Mutational analysis of an antibody Fv against a bacterial cupin domain-containing protein

The surface covered by the Fv on its target, a bacterial cupin domain-containing protein, was formed largely by loops, with some contribution from neighbouring strands. It combined a patch of aromatic and aliphatic side chains with a polar loop bearing threonines and a glutamate.

Target sequence: MSASIFTHLDDNHPGPWNPHPAFTGVSLKATLCGADTNNAFSAHLVRIDPGCVIGMHTHETQCELHEVAEGSGQCVLAGEVLDYAPGVSAVMPVGAAHEVRAGKNGLKILAKFVPPLV

Starting design: VH: EVQLVESGGGLVKPGGSLRLSCAASGFTFSDSVMNWVRQAPGKGLEWVGRIKIKRLGYPTDYAAPVKGRFTISRDDSKNTLYLQMNSLKSEDTAVYYCTTSIDSFYIPDALYYWGQGTLVTVSS VL: QSVLTQPPSVSGAPGQRVTISCTGSSSSSISRFLVYWYQQLPGTAPKLIIYGNSARASGVPDRFSASKSGPSASLAITGLQAEDEADYYCQSLDDSGTLRRVFGTGTKVTVL

The two are predicted to dock like this:
């Protein structure tokens, strides 16, 4: 087996969008798993349809980086509301409760998890 | 297959101490956040506390009624979770379960695997 | 400490539908956090049946469903069967201090 030297980590990444098992209007595409990164991190595309929400949750063992690629919305983190727009980045610390709400144009987020989620 | 097996329950007098163990197999114990949940006879479930993983420094959190009296620890080399219970009271009488989650999906907080429980009776 | 309130019991005949409510206090975790549901058959450990408000755990029949609206969550069992007779608990997070897991008061389902 050989790993690709080049891969698309954006919307051009091959493979299907999978619906999130718990959140309506949320779709996921894993772009890098732990095996691809020597167990350093995993990477994911997250698409949230207009007006849909990734409800308040935590990751008890991972830190998560959000990088907003498209659309608009908000993140609620530690009781504060953070406006999301293209170019905004935010860190979800280990164990920190957070929620992501898409605005009228939806949201697309490039997410990374340290250590890997998958 | 995943297994969680609690042991160490028994009868103890008020003010006494008891140490529970939970032997784990069938998953990567060292990567898993472990919890204790108890259930008094004929009553509902009550979260007791949790211990996280080595990479985070093994942080612990406890429910208010047990804080300062109970200590959660783990030995990753033995795949074993522990609950040290001191200054026991009659209201600590319960079946004690160890439990953990699967962290393979975007919803990591569920308590997916449970042991059979071990009974602790605190009685004079 | 926060309390998730459930009815103490519900009952239904075989084949019928029962619902179980789970309601938080005014500063409740349910409005903000995910809700999970557990089934506890007599003499056994609890078993996860619903996670993330509405997603069924592996092996759980589709006659179990759940939803959340504001401070209230609901578990529904359709096509009620004798083996569904159990205690059911909702669970969420509480951040009125340190983030903690909090369970509902529990509901006994009786199949008539």
């Amino acid at each position: 087996m050989s790993a690709s030297i080049f891969t698309h980590l954006d919307d051009n990444h091959p493979g299907p969008w999978n619906p999130h098992p718990a959140f309506t209007g949320v779709s996921l595409k894993a772009t890098l798993c732990g095996a691809d990164t020597n167990n350093a991190f995993s990477a994911h595309l997250v698409r949230i349809d207009p007006g849909c929400v990734i409800g308040m949750h935590t990751h008890e063992t991972q830190c998560e980086l959000h990088e907003v690629a498209e659309g608009s919305g908000q993140c609620v983190l530690a009781g504060e509301v953070l406006d999301y727009a293209p170019g905004v980045s935010a860190v979800m610390p280990v164990g920190a409760a957070h929620e992501v709400r898409a605005g009228k144009n939806g949201l697309k987020i490039l997410a990374k998890f340290v250590p890997p989620l998958v | 297959e995943v297994q969680l097996v609690e042991s160490g329950g028994g009868l103890v007098k008020p003010g006494g101490s008891l140490r529970l163990s939970c032997a784990a197999s069938g998953f990567t114990f060292s990567d898993s956040v472990m919890n204790w949940v108890r259930q008094a006879p004929g009553k509902g479930l009550e979260w007791v506390g949790r211990i996280k993983i080595k990479r985070l420094g093994y942080p612990t959190d406890y429910a208010a009624p047990v804080k300062g009296r109970f200590t959660i620890s783990r030995d990753d080399s033995k795949n074993t979770l522990y609950l040290q219970m001191n200054s026991l009271k009659s209201e600590d009488t319960a079946v004690y379960y160890c439990t953990t989650s699967i962290d393979s999906f975007y919803i990591p907080d569920a308590l997916y695997y449970w042991g059979q429980g071990t009974l602790v009776t605190v009685s004079s | 400490q926060s309390v998730l309130t459930q009815p103490p019991s519900v009952s239904g005949a075989p084949g019928q539908r029962v619902t179980i409510s789970c309601t938080g206090s005014s500063s409740s975790s349910i409005s903000r956090f995910l809700v999970y549901w557990y089934q506890q058959l007599p003499g056994t450990a609890p078993k996860l049946i619903i996670y993330g408000n509405s997603a069924r755990a592996s092996g759980v029949p589709d006659r179990f469903s759940a939803s959340k609206s504001g401070p209230s969550a609901s578990l529904a069992i359709t096509g009620l069967q004798a083996e569904d007779e159990a205690d059911y608990y909702c669970q969420s997070l509480d951040d009125s201090g340190t983030l903690r897991r909090v369970f509902g008061t529990g509901t006994k389902v009786t199949v008539l």

All structures were computed, and the effect of each mutation was inferred from the modelled interface rather than measured. Numbering is sequential along each chain. Binder residues carry the prefix VH or VL, and unprefixed residues belong to the target.

In the starting model, which served as the first lead, VH R50 and VL R101 formed salt bridges with E60, while VH Y106 lay among H20, L28, H44, F113 and L117. Each candidate was made from the current lead and compared with it.

(1) For the VL F33Y candidate, binding was expected to be on par with that of the starting design. This CDR-L1 residue rested against M56 and A97 with either ring, suggesting that the added hydroxyl contributed little. VL A55 also gained a contact with P21, but the lead remained unchanged.

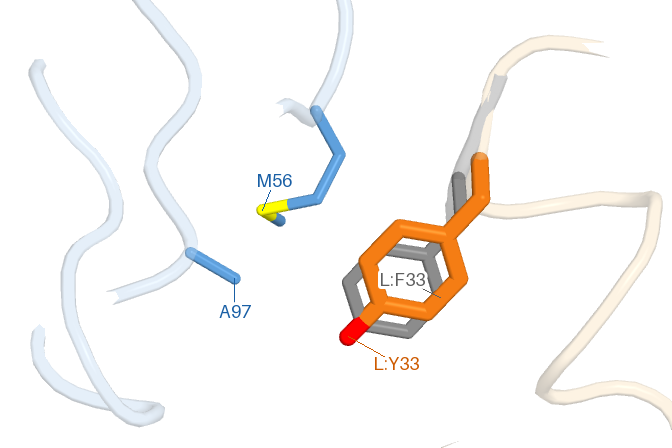
VL F33Y beside M56 and A97, with the old side chain in gray, the new one in orange and target residues in blue. Here and below, any dashes link polar atoms that lie close in one sampled model; some don't hold up in repeat predictions, and the text doesn't count them.

(2) Versus the current lead, the VH V33L candidate was predicted to be much the weaker binder. The valine, in CDR-H1, had sat against E60, whereas the leucine variant could not be placed reliably on the target. The space beside the glutamate may have been too tight for a longer side chain, and valine was retained.

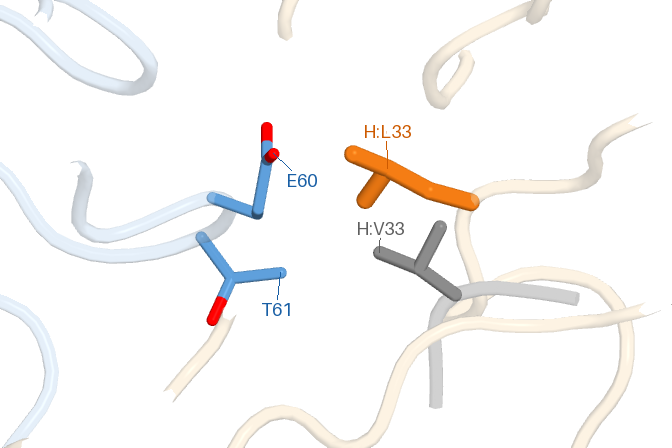
VH V33L with target residues E60 and T61.

(3) With VH I53Y and VH Y106N together, the predicted interaction was severely undermined. VH I53 in CDR-H2 had touched T61, and VH Y106 in CDR-H3 had hydrogen-bonded to H44 while filling the patch around H20 and L28. No dependable binding arrangement emerged, and the pair was discarded. Asparagine could hardly cover the surface that an aromatic ring had occupied, although the extra bulk near T61 may also have mattered.

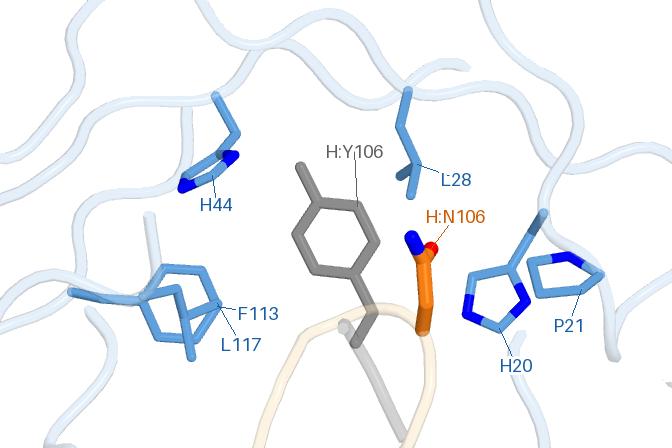
VH Y106N with H20, P21, L28, H44, F113 and L117 of the target.

(4) For VH D109R, the expected binding was far weaker than that of the current lead, which was kept. The CDR-H3 aspartate had hydrogen-bonded to the side chain and backbone of T58, close to the similarly charged E60. Arginine offered a complementary charge, yet left the position of the Fv uncertain. It may have been too long for the site, or unwelcome beside the binder's arginines already paired with E60.

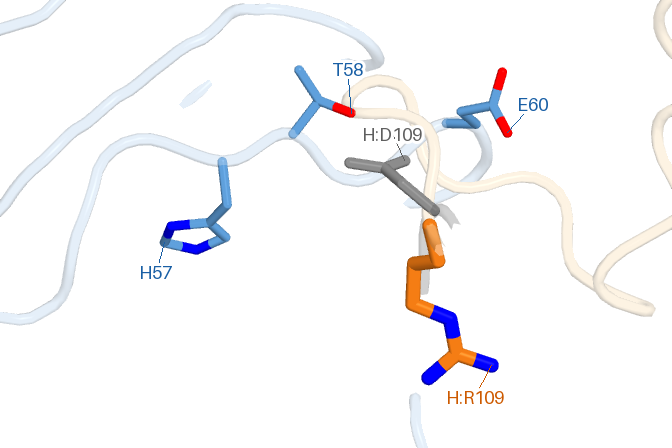
VH D109R superimposed on the earlier design's pose, with H57, T58 and E60.

(5) Set against the current lead, the VH P108L candidate was modelled as the stronger binder. Proline at this CDR-H3 position had only grazed T58, whereas leucine reached the rings of H20 and F23. Elsewhere, VH D109 came to rest against E60, while VH R50 lost its salt bridge to E60 and VH Y106 its contact with L28. The new nonpolar packing apparently outweighed these losses, and the candidate became the lead.

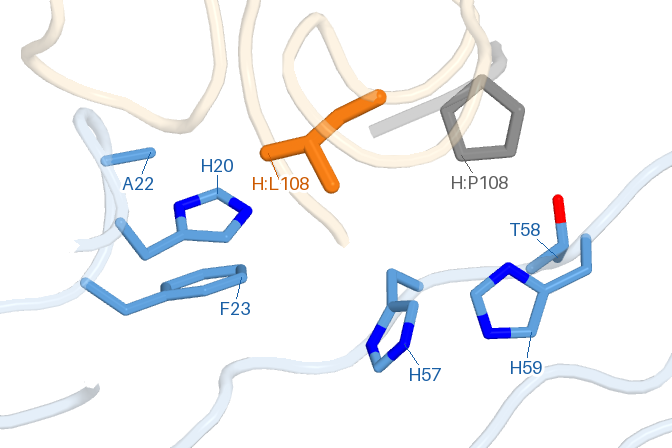
VH P108L among H20, A22, F23, H57, T58 and H59.

(6) Through VH F105Y and VL S54K, the computed interaction was reinforced. In CDR-H3, the tyrosine preserved the phenylalanine's contacts with L28 and L117 and added H44, but gave up F113 and a backbone hydrogen bond to H20. In CDR-L2, serine had scarcely reached A22, whereas the longer lysine lay against it and hydrogen-bonded to T24. VH Y106 also regained L28. The reach of the lysine offered a plausible explanation, but neither mutation was tested alone, and both were carried forward.

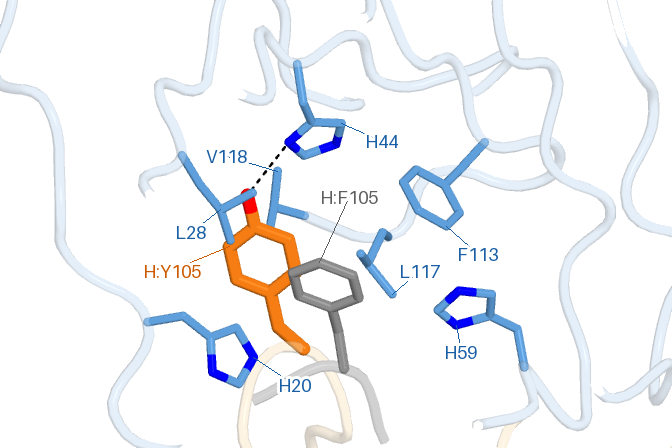
VH F105Y with target residues including H20, L28, H44, F113 and L117.

(7) For the candidate combining VH I53H and VL A55L, binding was expected to fall far below that of the current lead. The isoleucine had contacted T61 and the CDR-L2 alanine P21, but no trustworthy complex was obtained after their replacement. A polar ring may have been a poor substitute beside T61, or leucine may have crowded P21. Neither mutation was adopted.

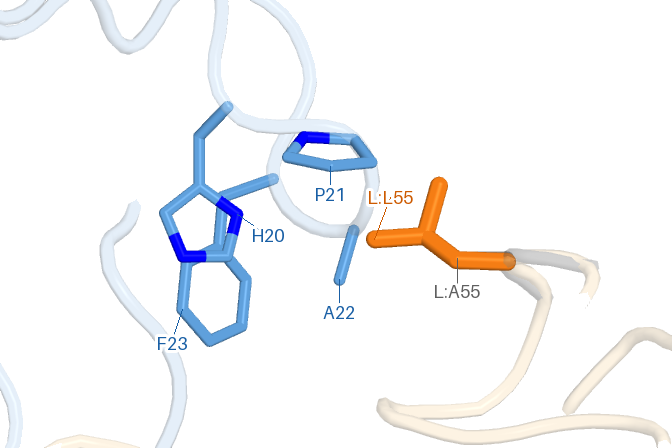
VL A55L overlaid on the earlier design's pose, beside H20, P21, A22 and F23.

(8) Relative to the current lead, VH D109N gave what was predicted to be an about equally good binder. In this lead the aspartate simply lay against E60. Asparagine kept that contact and formed hydrogen bonds with the side chain and backbone of T58. A neutral amide thus appeared to be accommodated, although the contacts did not explain why the added bonds brought no clear gain. Aspartate stayed.

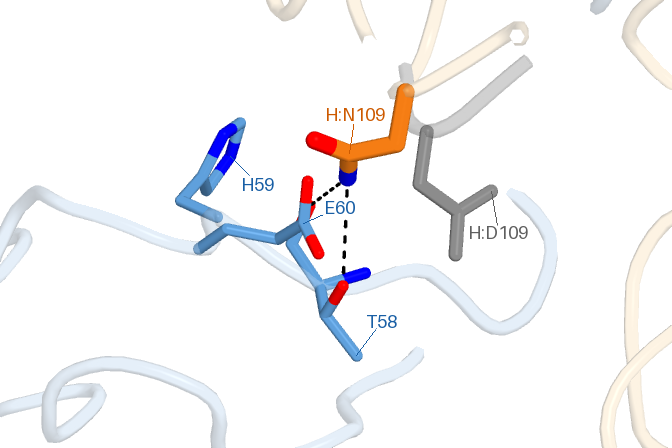
VH D109N next to T58, H59 and E60.

(9) Under the combined mutations VH R50V, VH Y106P, VH L108G and VL F33I, the modelled interaction was greatly weakened. In the lead, VH R50 had marginal contact with E60, VH Y106 met H20, P21 and L28, VH L108 met F23 and H57, and VL F33 met M56. The candidate had no reliable orientation and was dropped. Loss of nonpolar surface and an altered CDR-H3 backbone were likely causes, but no single mutation could be blamed.

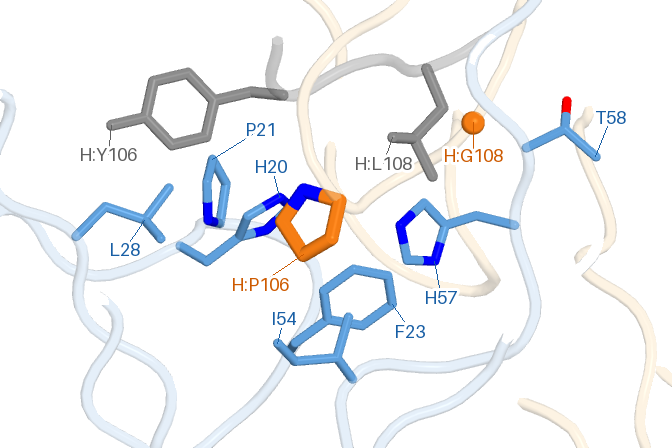
VH Y106P and VH L108G placed on the earlier design's pose, with target residues including H20, P21, F23, L28 and H57.

(10) For VH G57N, predicted binding was level with that of the current lead. Neither glycine nor asparagine at this CDR-H2 position made persistent contact with the target, which probably accounted for the tolerance. The lead was left as it stood.

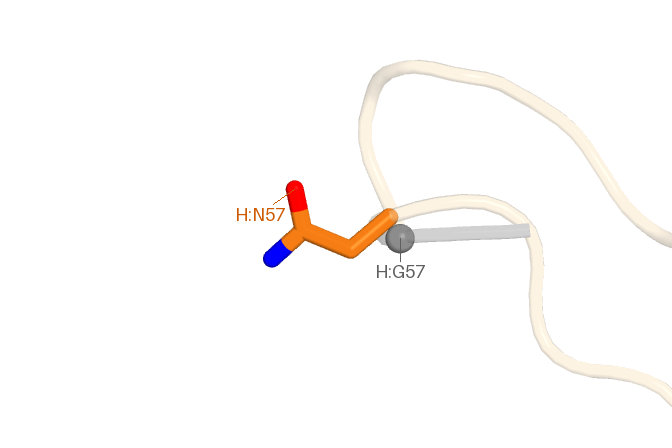
VH G57N, with no target residue near enough to be drawn.

(11) Versus the current lead, the candidate bearing VH G57N, VH S101P, VH Y105P and VL F33Y was computed to be the stronger binder. VH P105 kept the tyrosine's contacts with L28 and L117, exchanged H44 for V118 and restored the backbone hydrogen bond to H20. VH P101 brushed E60, where serine had made no lasting contact. VH N57 remained clear of the target, and the ring at VL 33 stayed on M56. Because VH G57N and VL F33Y had each been neutral earlier, the prolines may have helped by settling CDR-H3 into a suitable shape, though neither was isolated. All four mutations entered the new lead.

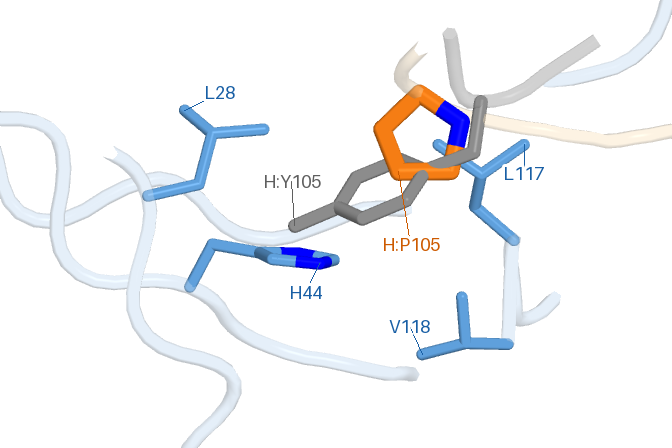
VH Y105P with L28, H44, L117 and V118.

(12) Owing to VH D31G and VL Y33R, the predicted interaction was sharply undermined. The CDR-H1 residue at VH 31 only skimmed T61 before and after mutation. At VL 33, arginine lost most of the tyrosine's contact with M56, and the adjacent VL R32 came near R101 of the target. Poorer packing and repulsion between positive charges were plausible causes, although a backbone effect of the glycine could not be excluded. The pair was not retained.

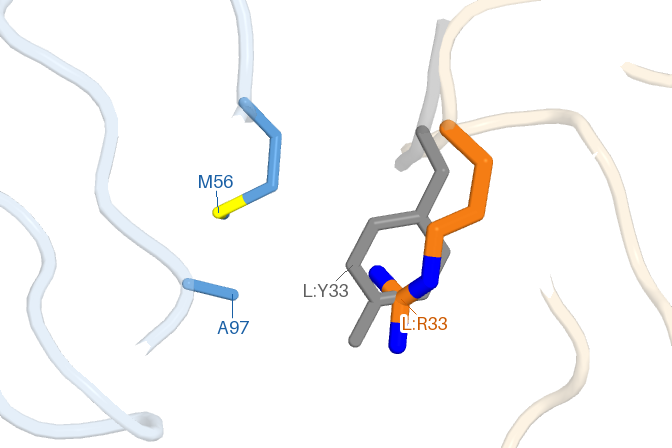
VL Y33R beside M56 and A97.

(13) For the VH I102V candidate, binding was expected to be much the same as that of the current lead. This CDR-H3 position did not consistently engage the target with either side chain, so the small reduction in size presumably left the interface intact. Isoleucine was kept.

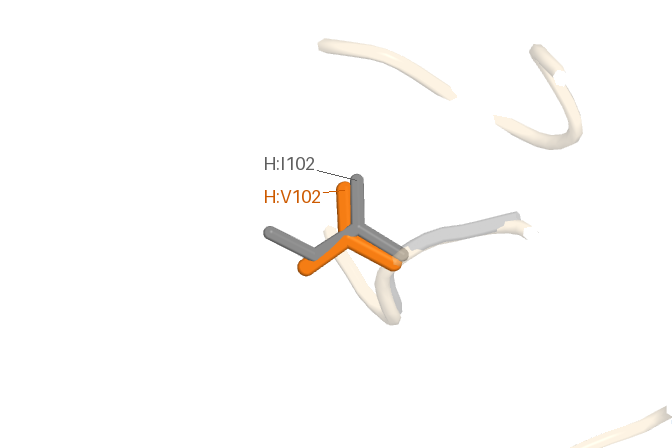
VH I102V, with no target residue within drawing distance.

(14) Compared with the current lead, the candidate with VH R55L and VH D109Y was predicted to be a far weaker binder. Leucine preserved the CDR-H2 arginine's contact with P115. Tyrosine lay against T58 and E60 but lacked the hydrogen bond to T58 that aspartate made in this lead. The salt bridge from VH R50 to E60 and the contact of VL A55 with A22 also disappeared. As with arginine at VH 109, excess bulk may have disturbed the polar loop, though VH R55L could have contributed. Both were set aside.

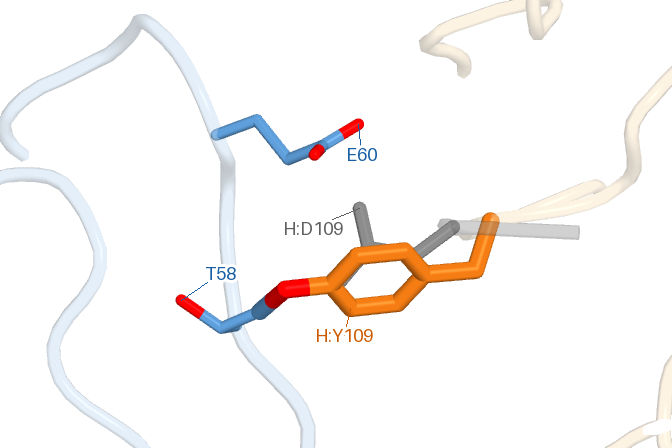
VH D109Y with T58 and E60.

(15) With VH L56R and VL G52H, the computed interaction was heavily impaired. The CDR-H2 leucine had rested on V94, and the CDR-L2 glycine had lightly touched A22, but the mutated Fv could not be positioned with confidence. A charge beside the nonpolar valine or a ring crowded against A22 could each have been responsible. The lead was retained.

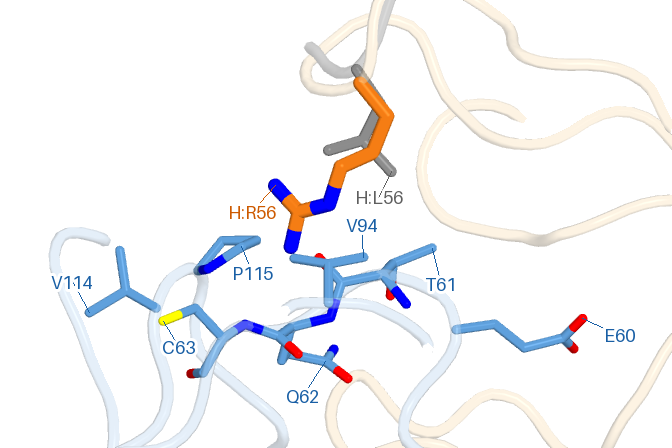
VH L56R mapped onto the earlier design's pose, with target residues including T61, Q62, V94, V114 and P115.

The best design overall was candidate 11, which was predicted to bind far more strongly than the starting Fv. It carried VH G57N, VH S101P, VH F105P, VH P108L, VL F33Y and VL S54K.

Final design: VH: EVQLVESGGGLVKPGGSLRLSCAASGFTFSDSVMNWVRQAPGKGLEWVGRIKIKRLNYPTDYAAPVKGRFTISRDDSKNTLYLQMNSLKSEDTAVYYCTTPIDSPYILDALYYWGQGTLVTVSS VL: QSVLTQPPSVSGAPGQRVTISCTGSSSSSISRYLVYWYQQLPGTAPKLIIYGNKARASGVPDRFSASKSGPSASLAITGLQAEDEADYYCQSLDDSGTLRRVFGTGTKVTVL

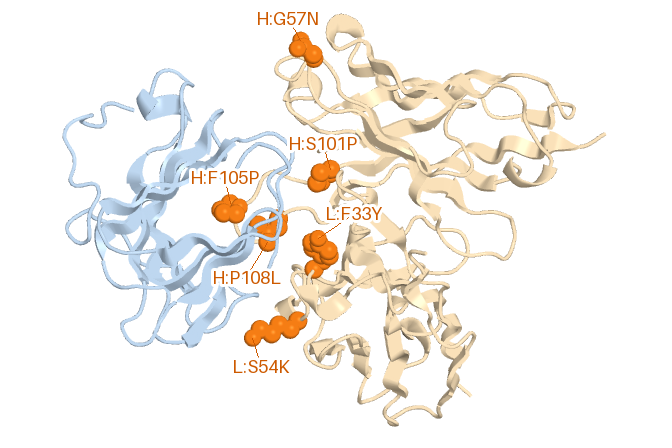
The final complex, with the target in pale blue, the binder in pale orange and side chains that differ from the start as orange spheres.

Taken together, the predictions favored a CDR-H3 that presented nonpolar surface to the target: proline at VH 105 against L28, L117 and V118, tyrosine at VH 106 against H20, P21 and L28, and leucine at VH 108 against F23 and H57. Only the leucine was shown to help on its own. Around this core, the preferred design placed a lysine at VL 54 within reach of T24, an aromatic ring at VL 33 on M56, and aliphatic residues at VH 53 and VH 56 on T61 and V94.

At the polar loop, the models favored arginines at VH 50 and VL 101 to pair with E60, a compact valine at VH 33, and a short polar residue, aspartate or asparagine, at VH 109 beside T58. The clearest thing to avoid was a larger side chain at VH 33 or VH 109, even one offering a complementary charge. Less certainly, because the mutations came in combination, the predictions also argued against removing the ring at VH 106, placing arginine against M56 or V94, and enlarging VL G52 or VL A55 beside P21 and A22.